# Designing a minibinder for glyoxalase domain-containing protein 5

The target is glyoxalase domain-containing protein 5.

Target sequence: MAWKERGTSPPSCFIQRLDHLVLTVKSIEDTVAFYSKVLGMEVVTFKKFNLHEAGQEFEPKAQCPVPGSADFCLITAVPLEQLLEHLQACGVAIEEGPVARTGAVGPITSIYFRDPDENLVEVSKYCTDVAAGTEGEP

Starting binder: GAHHYGKHASLAFTPEKSKMRALLLSLAHRGKKKRERYAGDPEMAGVVKEIEELVAEMREKFADAETDKDYKELRRIARKIKKLLAQ

The two are predicted to dock like this:
């Protein structure tokens, strides 16, 4: 609907935030089930992760809307030992981790696994001494 | 149950479901530690088994939780797990 919510005055910064991304998936049902079960995500209306079934994408669309082409990182506050136990209980194989990595605002420890389309999912926790995204996240 | 979403959907984290997920992970971890602590103790075997069964039930019901009634049931299961962990 309204792309120009605030009218004409120049904003104080050029880009405010990432609003959403689109994943192309083989099965909406399988993807929803995975992210709900494993990560506790909820089905909502047109927010953050928009899912398009392959071949049924909204136009305009990505040039190559291929299942399995996504690679993204999510930040958790939960101890990673508990996440590892949970992934095992869900039957989700750990591809790599725990390993040290560099996040957007400082050092992180990361765990990698795959979703039903073989997208790479990274779930990470910031080190205790770093602002774990408190300014840009919850 | 089977939920059909058509050709498009959207996913997000919500505060209530995110907090419940964190609680579930914590309870599962505490159950695992209790199993390890009392490994080979026949007096605690039943309690440990019941905790593990309730964690599995909570996991199963969590994936499809949508309504206030669903969350009330999850909290009920969580309270039972906590009571058993205190034994």
């Amino acid at each position: 609907m309204a792309w120009k919510e605030r009218g004409t005055s120049p904003p104080s910064c050029f880009i405010q935030r990432l609003d959403h991304l689109v994943l192309t998936v083989k099965s909406i049902e399988d993807t929803v089930a995975f992210y709900s079960k494993v990560l506790g995500m909820e089905v909502v209306t047109f927010k953050k992760f928009n899912l398009h079934e392959a071949g049924q994408e909204f136009e305009p669309k990505a040039q190559c809307p291929v299942p399995g082409s996504a690679d993204f990182c999510l930040i958790t506050a939960v101890p990673l030992e508990q996440l590892l136990e949970h992934l095992q209980a869900c039957g989700v194989a750990i591809e790599e981790g725990p390993v040290a990595r560099t996040g957007a605002v400082g050092p992180i420890t990361s765990i990698y696994f795959r979703d039903p389309d073989e997208n790479l999912v990274e779930v990470s926790k910031y080190c205790t001494d770093v602002a774990a995204g408190t300014e840009g996240e919850p | 149950g089977a939920h059909h979403y058509g050709k498009h959907a959207s996913l997000a984290f919500t505060p209530e479901k995110s907090k419940m997920r964190a609680l579930l992970l914590s309870l599962a971890h505490r159950g695992k530690k209790k199993r390890e602590r009392y490994a080979g103790d026949p007096e605690m075997a039943g309690v440990v088994k019941e905790i593990e069964e309730l964690v599995a039930e909570m996991r199963e019901k969590f994936a499809d939780a949508e309504t206030d009634k669903d969350y009330k049931e999850l909290r009920r299961i969580a309270r039972k797990i906590k009571k058993l962990l205190a034994q």

Every structure and outcome here is predicted, and none comes from a binding measurement.

## Round 1: H8→Q and L25→I

The binder's loop residue H8 lies against target H52 and F58 and hydrogen-bonds to the Q56 backbone, while L25, in its first helix, meets target V78, Q82 and H86. What do H8→Q and L25→I do together?

The pair ranks better and becomes the baseline, the design on which further mutations are made. Q8 only grazes the target, and I25 keeps target Q82 and H86. Binder R21 gains target L39 and G40, while binder Y5 loses contacts. Neither mutation can take the credit alone.

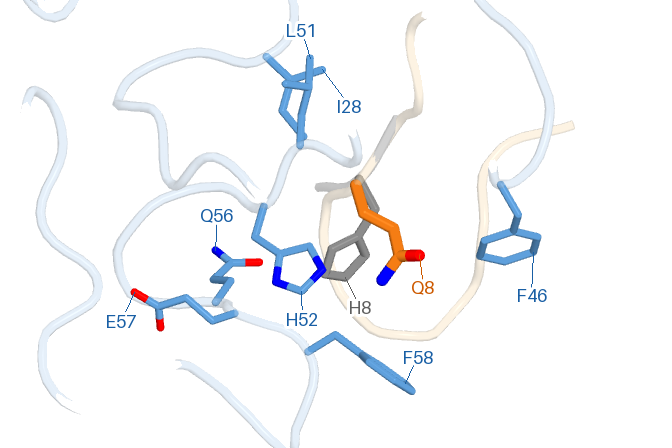
H8→Q near target H52, Q56 and F58, with the old side chain gray, the new one orange and target residues blue. The close-ups each come from a single predicted structure, whose polar contacts are dashed; the text follows the consensus of the predictions, so the two can differ.

## Round 2: A9→F and S18→D

A9, in the binder's strand, pairs with the backbone of target L51, and S18, in its first helix, brushes target G40. How do A9→F and S18→D fare?

They rank far worse and are dropped. The binder can no longer be placed reliably. The ring may crowd the strand, or the new charge may be unwelcome.

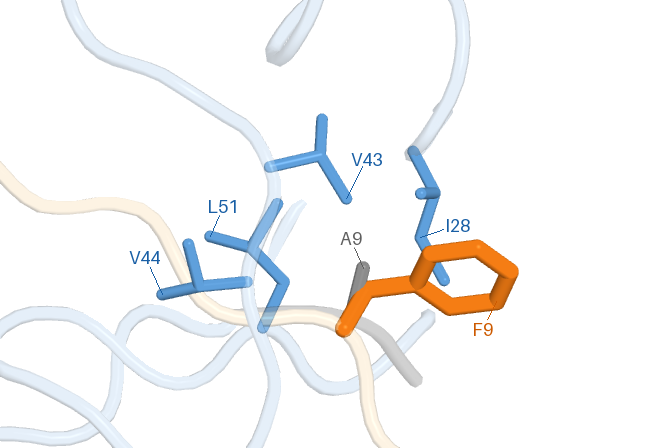
A9→F near target I28, V43, V44 and L51.

## Round 3: I25→L

Binder I25 rests against target Q82 and H86. What happens when I25→L restores the original leucine?

The design ranks far worse, so I25 stays. No dependable pose emerges, and the contacts do not explain so large an effect from moving a methyl branch.

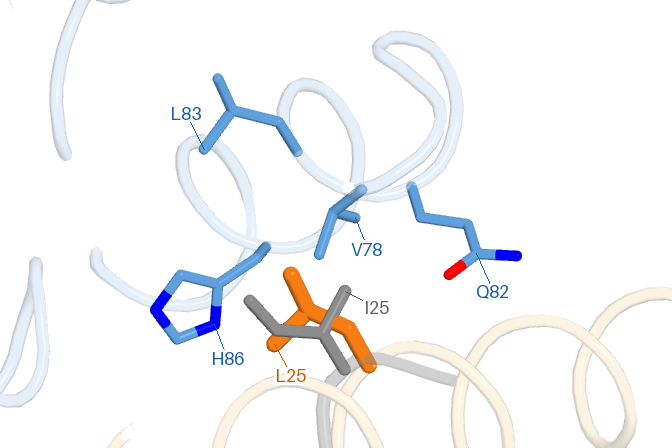
I25→L beside target V78, Q82, L83 and H86.

## Round 4: L11→I

The binder's strand residue L11 nestles among target Y35, M41, V43 and L51, with its backbone bonded to target F49. Does L11→I matter?

It ranks about the same, and the baseline keeps leucine. I11 preserves those contacts and also leans on target E42 and F49, suggesting that this patch accepts a similarly sized aliphatic side chain.

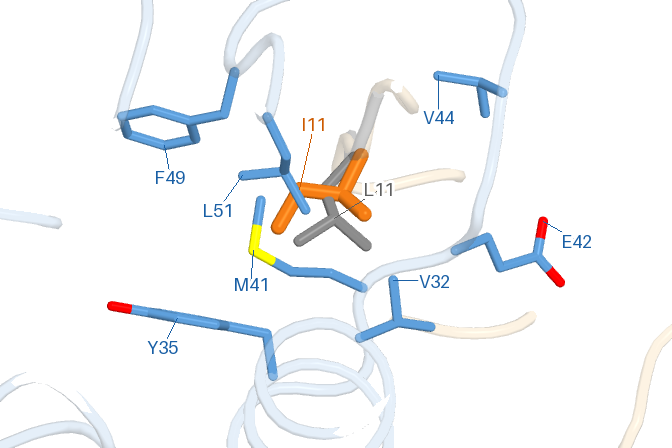
L11→I among target Y35, M41, F49 and L51.

## Round 5: L11→H

What if L11→H offers the same nonpolar target patch an imidazole ring?

This ranks far worse and is discarded. The binder's placement becomes uncertain, plausibly because histidine's polar nitrogens are costly to bury without hydrogen-bond partners.

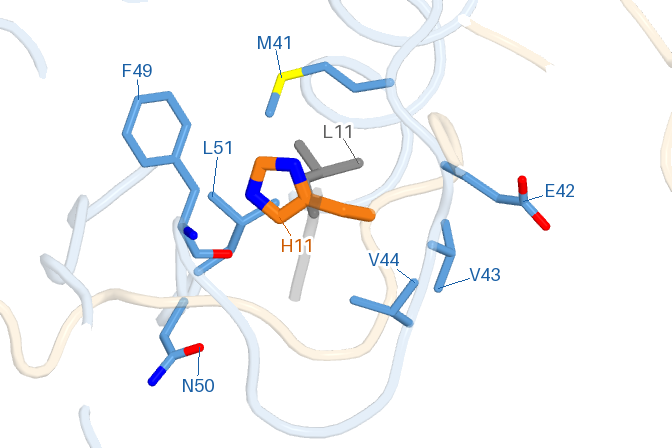
L11→H, laid onto the earlier pose, near target M41, V43, F49 and L51.

## Round 6: R21→M

R21, in the binder's first helix, hydrogen-bonds to the backbone of target K37 and touches target L39, G40 and H86. What comes of R21→M?

Methionine ranks better and enters the baseline. It gives up the hydrogen bond but keeps target L39 and H86, while binder R59 and A63 pick up target A89 and K37, respectively. A flexible, uncharged chain probably sits more easily beside L39 than arginine does.

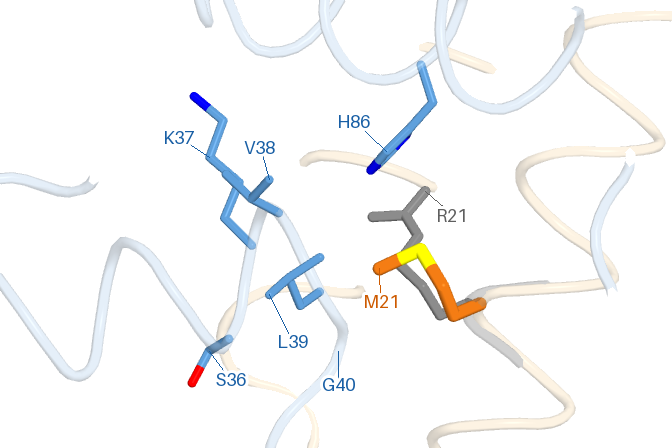
R21→M near target K37, L39, G40 and H86.

## Round 7: K7→P

The binder's loop residue K7 touches target E53. How does the design respond to K7→P?

Its rank is essentially unchanged, and K7 stays. P7 makes a backbone hydrogen bond with target E53 and meets target Q56, so the positive charge appears dispensable.

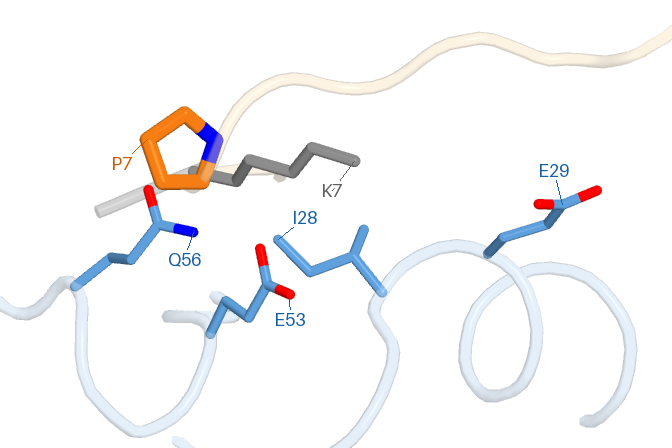
K7→P near target I28, E29, E53 and Q56.

## Round 8: H4→N and G6→S

Neither H4 nor G6, in the binder's opening loop, has a lasting target contact. What follows from H4→N and G6→S?

The pair ranks about level with the baseline and is not kept. N4 just skims target Q56 and S6 finds no steady partner, which fits a peripheral role.

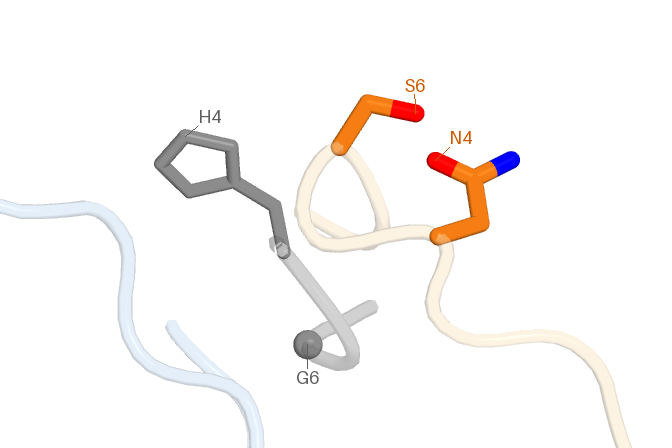
H4→N and G6→S, with the old binder laid onto the new pose and no target residue near enough to draw.

## Round 9: H4→R and L11→Y

Binder H4 remains unengaged, whereas binder L11 contacts target V32, Y35, M41, V43 and L51. Where do H4→R and L11→Y leave the design?

It ranks worse, and the baseline stands. R4 has no stable contact. Y11 retains most of leucine's neighbors, but binder S10 and A12 lose their packing against target V44. The larger ring may disturb the strand, though its effect is not isolated.

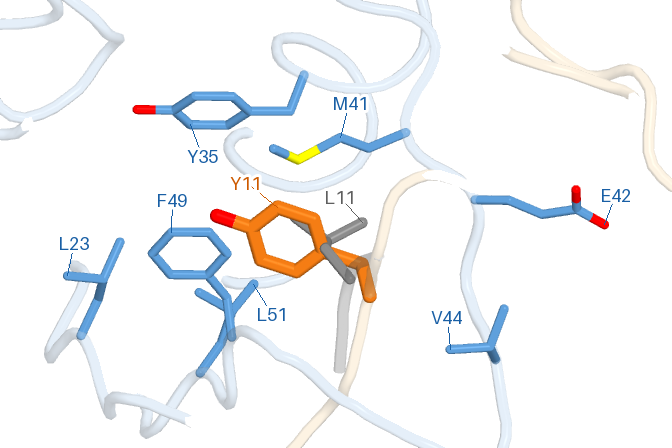
L11→Y among target Y35, M41, F49 and L51.

## Round 10: Q8→H

In the current baseline, binder Q8 hydrogen-bonds to target H52 and lies against it and F58. Does reverting with Q8→H make a difference?

The rank hardly moves, and Q8 remains. H8 touches the same pair and bonds to the backbone of target Q56 instead. Either polar side chain seems adequate in this setting.

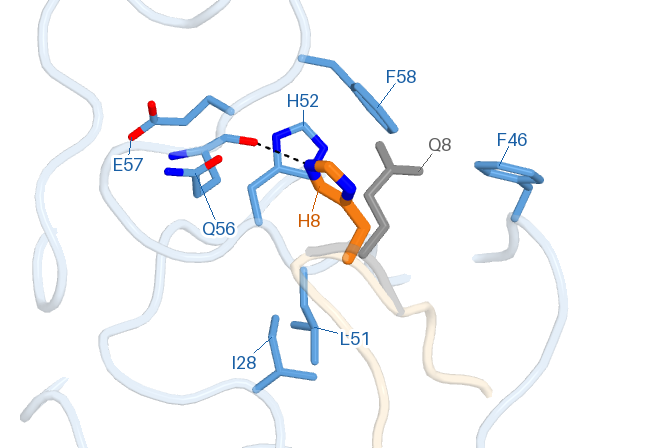
Q8→H near target H52, Q56 and F58.

## Round 11: A9→V and R59→W

Binder A9 pairs with target L51, and R59, in the binder's second helix, touches target A89. What is the effect of A9→V with R59→W?

The combination ranks worse and is set aside. V9 keeps the backbone bond and adds target I28 and V43. W59 moves to target H86, and binder A63 loses target K37. Extra bulk at either position could be responsible.

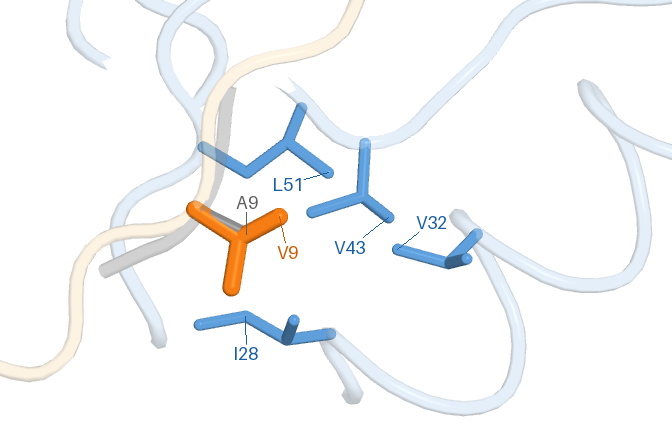
A9→V near target I28, V32, V43 and L51.

## Round 12: S10→I

The binder's strand residue S10 pairs with the backbone of target V44, and hydrogen-bonds to target N50 and the F46 backbone. How does S10→I compare?

It ranks far worse, so serine stays. I10 keeps the V44 pairing and touches target V44, F46 and K47, but the bonds to F46 and N50 disappear. Nonpolar contact apparently cannot replace the small hydroxyl group.

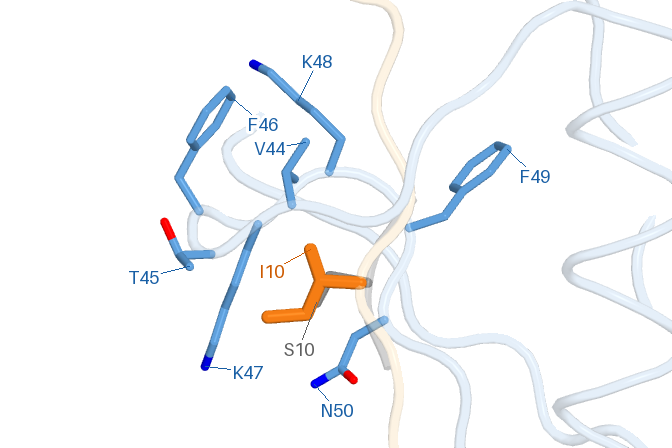
S10→I near target V44, F46, K47 and N50.

## Round 13: M21→E and I25→L

Binder M21 meets target L39 and H86, and binder I25, a helical turn away, meets target Q82 and H86. What do M21→E and I25→L bring?

Together they rank far worse, and neither is adopted. The prediction settles on no trustworthy arrangement. A carboxylate beside target L39 may be unfavorable, but this round alone cannot separate the mutations.

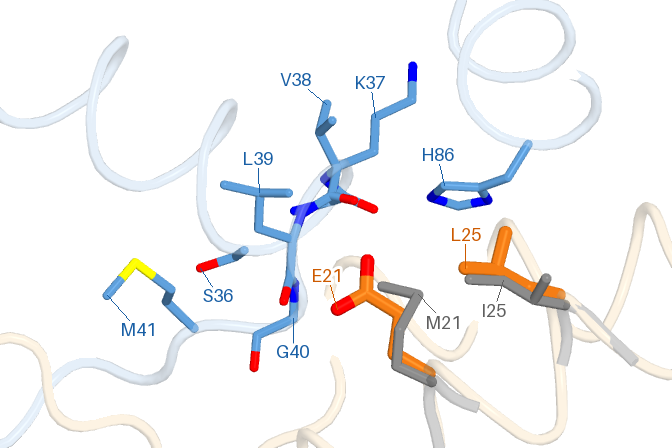
M21→E and I25→L, laid onto the earlier pose, near target K37, L39, G40 and H86.

## Round 14: S10→W and L11→W

Binder S10 bonds to target V44, F46 and N50, while binder L11 occupies the patch around target Y35 and M41. What happens with S10→W and L11→W?

The design ranks far worse, leaving the baseline in place. Both rings find broad contact, W10 reaching target H20 and W11 target T31, and their backbone pairing survives. Yet serine's bonds to F46 and N50 vanish, and that loss or crowding likely outweighs the added surface.

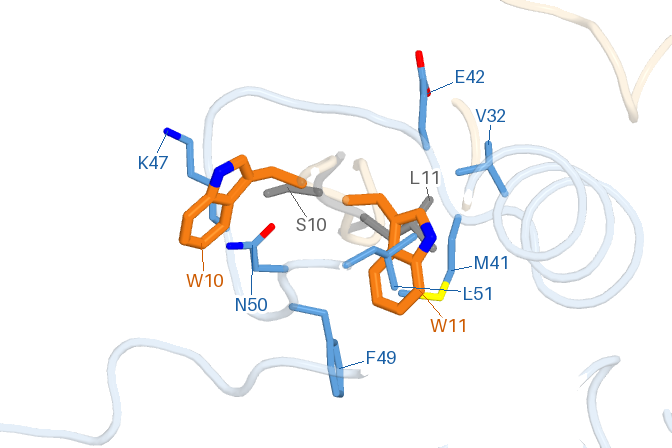
S10→W and L11→W among target V32, M41, K47, F49 and N50.

## Round 15: L11→S

Binder L11 lies among target V32, Y35, M41, V43 and L51. How does the smaller, polar side chain of L11→S fare?

Serine ranks far worse and is rejected. It holds no lasting contact, the binder shifts, and binder A9 and S10 lose their backbone bonds to target L51 and V44. Leucine's burial probably keeps the strand in register.

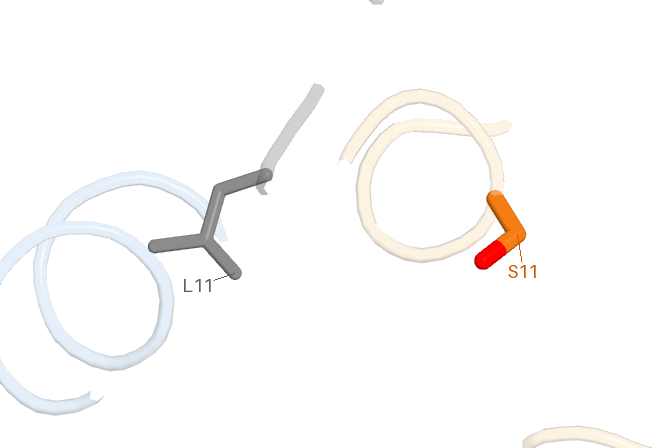
L11→S, with the old binder laid onto the new pose and no target residue near enough to draw.

## Round 16: I25→L

Binder I25 still touches target Q82 and H86. What does I25→L do with methionine at binder position 21?

This time it ranks better and becomes the baseline. L25 keeps both partners, binder R59 gains target H86, and binder K33 loses its salt bridge to target E81. These changes do not clearly explain the gain. However, the variants of rounds 3 and 13 differ from this one only in having R21 or E21, so leucine's value appears to depend on that neighbor.

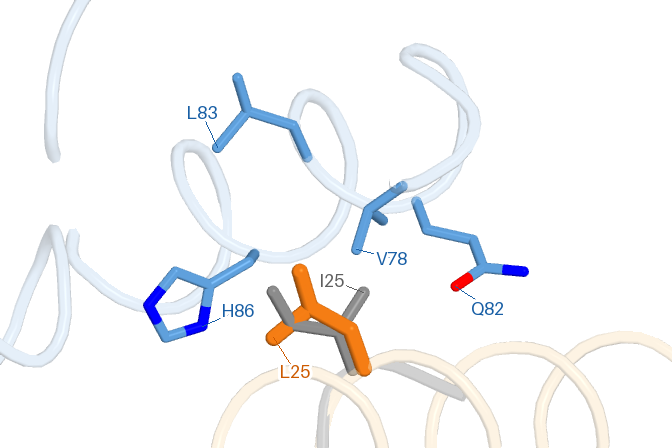
I25→L beside target V78, Q82, L83 and H86.

## The final design and its lessons

The design from round 16 is the best overall. It carries H8→Q and R21→M and ranks far better than the start, with a confidently predicted interface.

Final binder: GAHHYGKQASLAFTPEKSKMMALLLSLAHRGKKKRERYAGDPEMAGVVKEIEELVAEMREKFADAETDKDYKELRRIARKIKKLLAQ

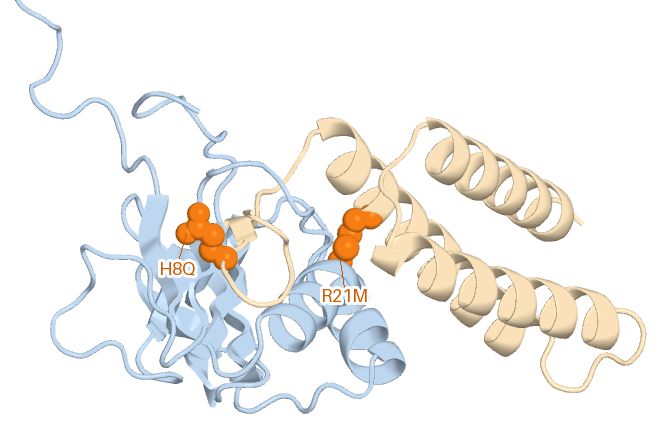
The final complex, with the target pale blue, the binder pale orange and side chains that differ from the start as orange spheres.

The predictions favor a binder whose residues 9 to 12 pair through their backbones with target L51, V44, F49 and E42. Position 10 does best with serine, which can bond to target N50, and position 11 with leucine or isoleucine against target Y35, M41, V43 and L51. Alanine is the safest choice at position 9, although larger residues appear only in paired mutations.

In the first helix, the favored combination is M21 against target L39 with L25 against target Q82 and H86. Other modelled contacts go untested by mutation: binder F13 with target L39, M41 and L74, binder T14 with target E42, and binder H29 and K32 with target E85.

The binder's opening loop tolerates several substitutions without clear benefit. The predictions argue against bulky nonpolar residues at position 10, polar or aromatic ones at 11, and a charge at 21, especially alongside L25.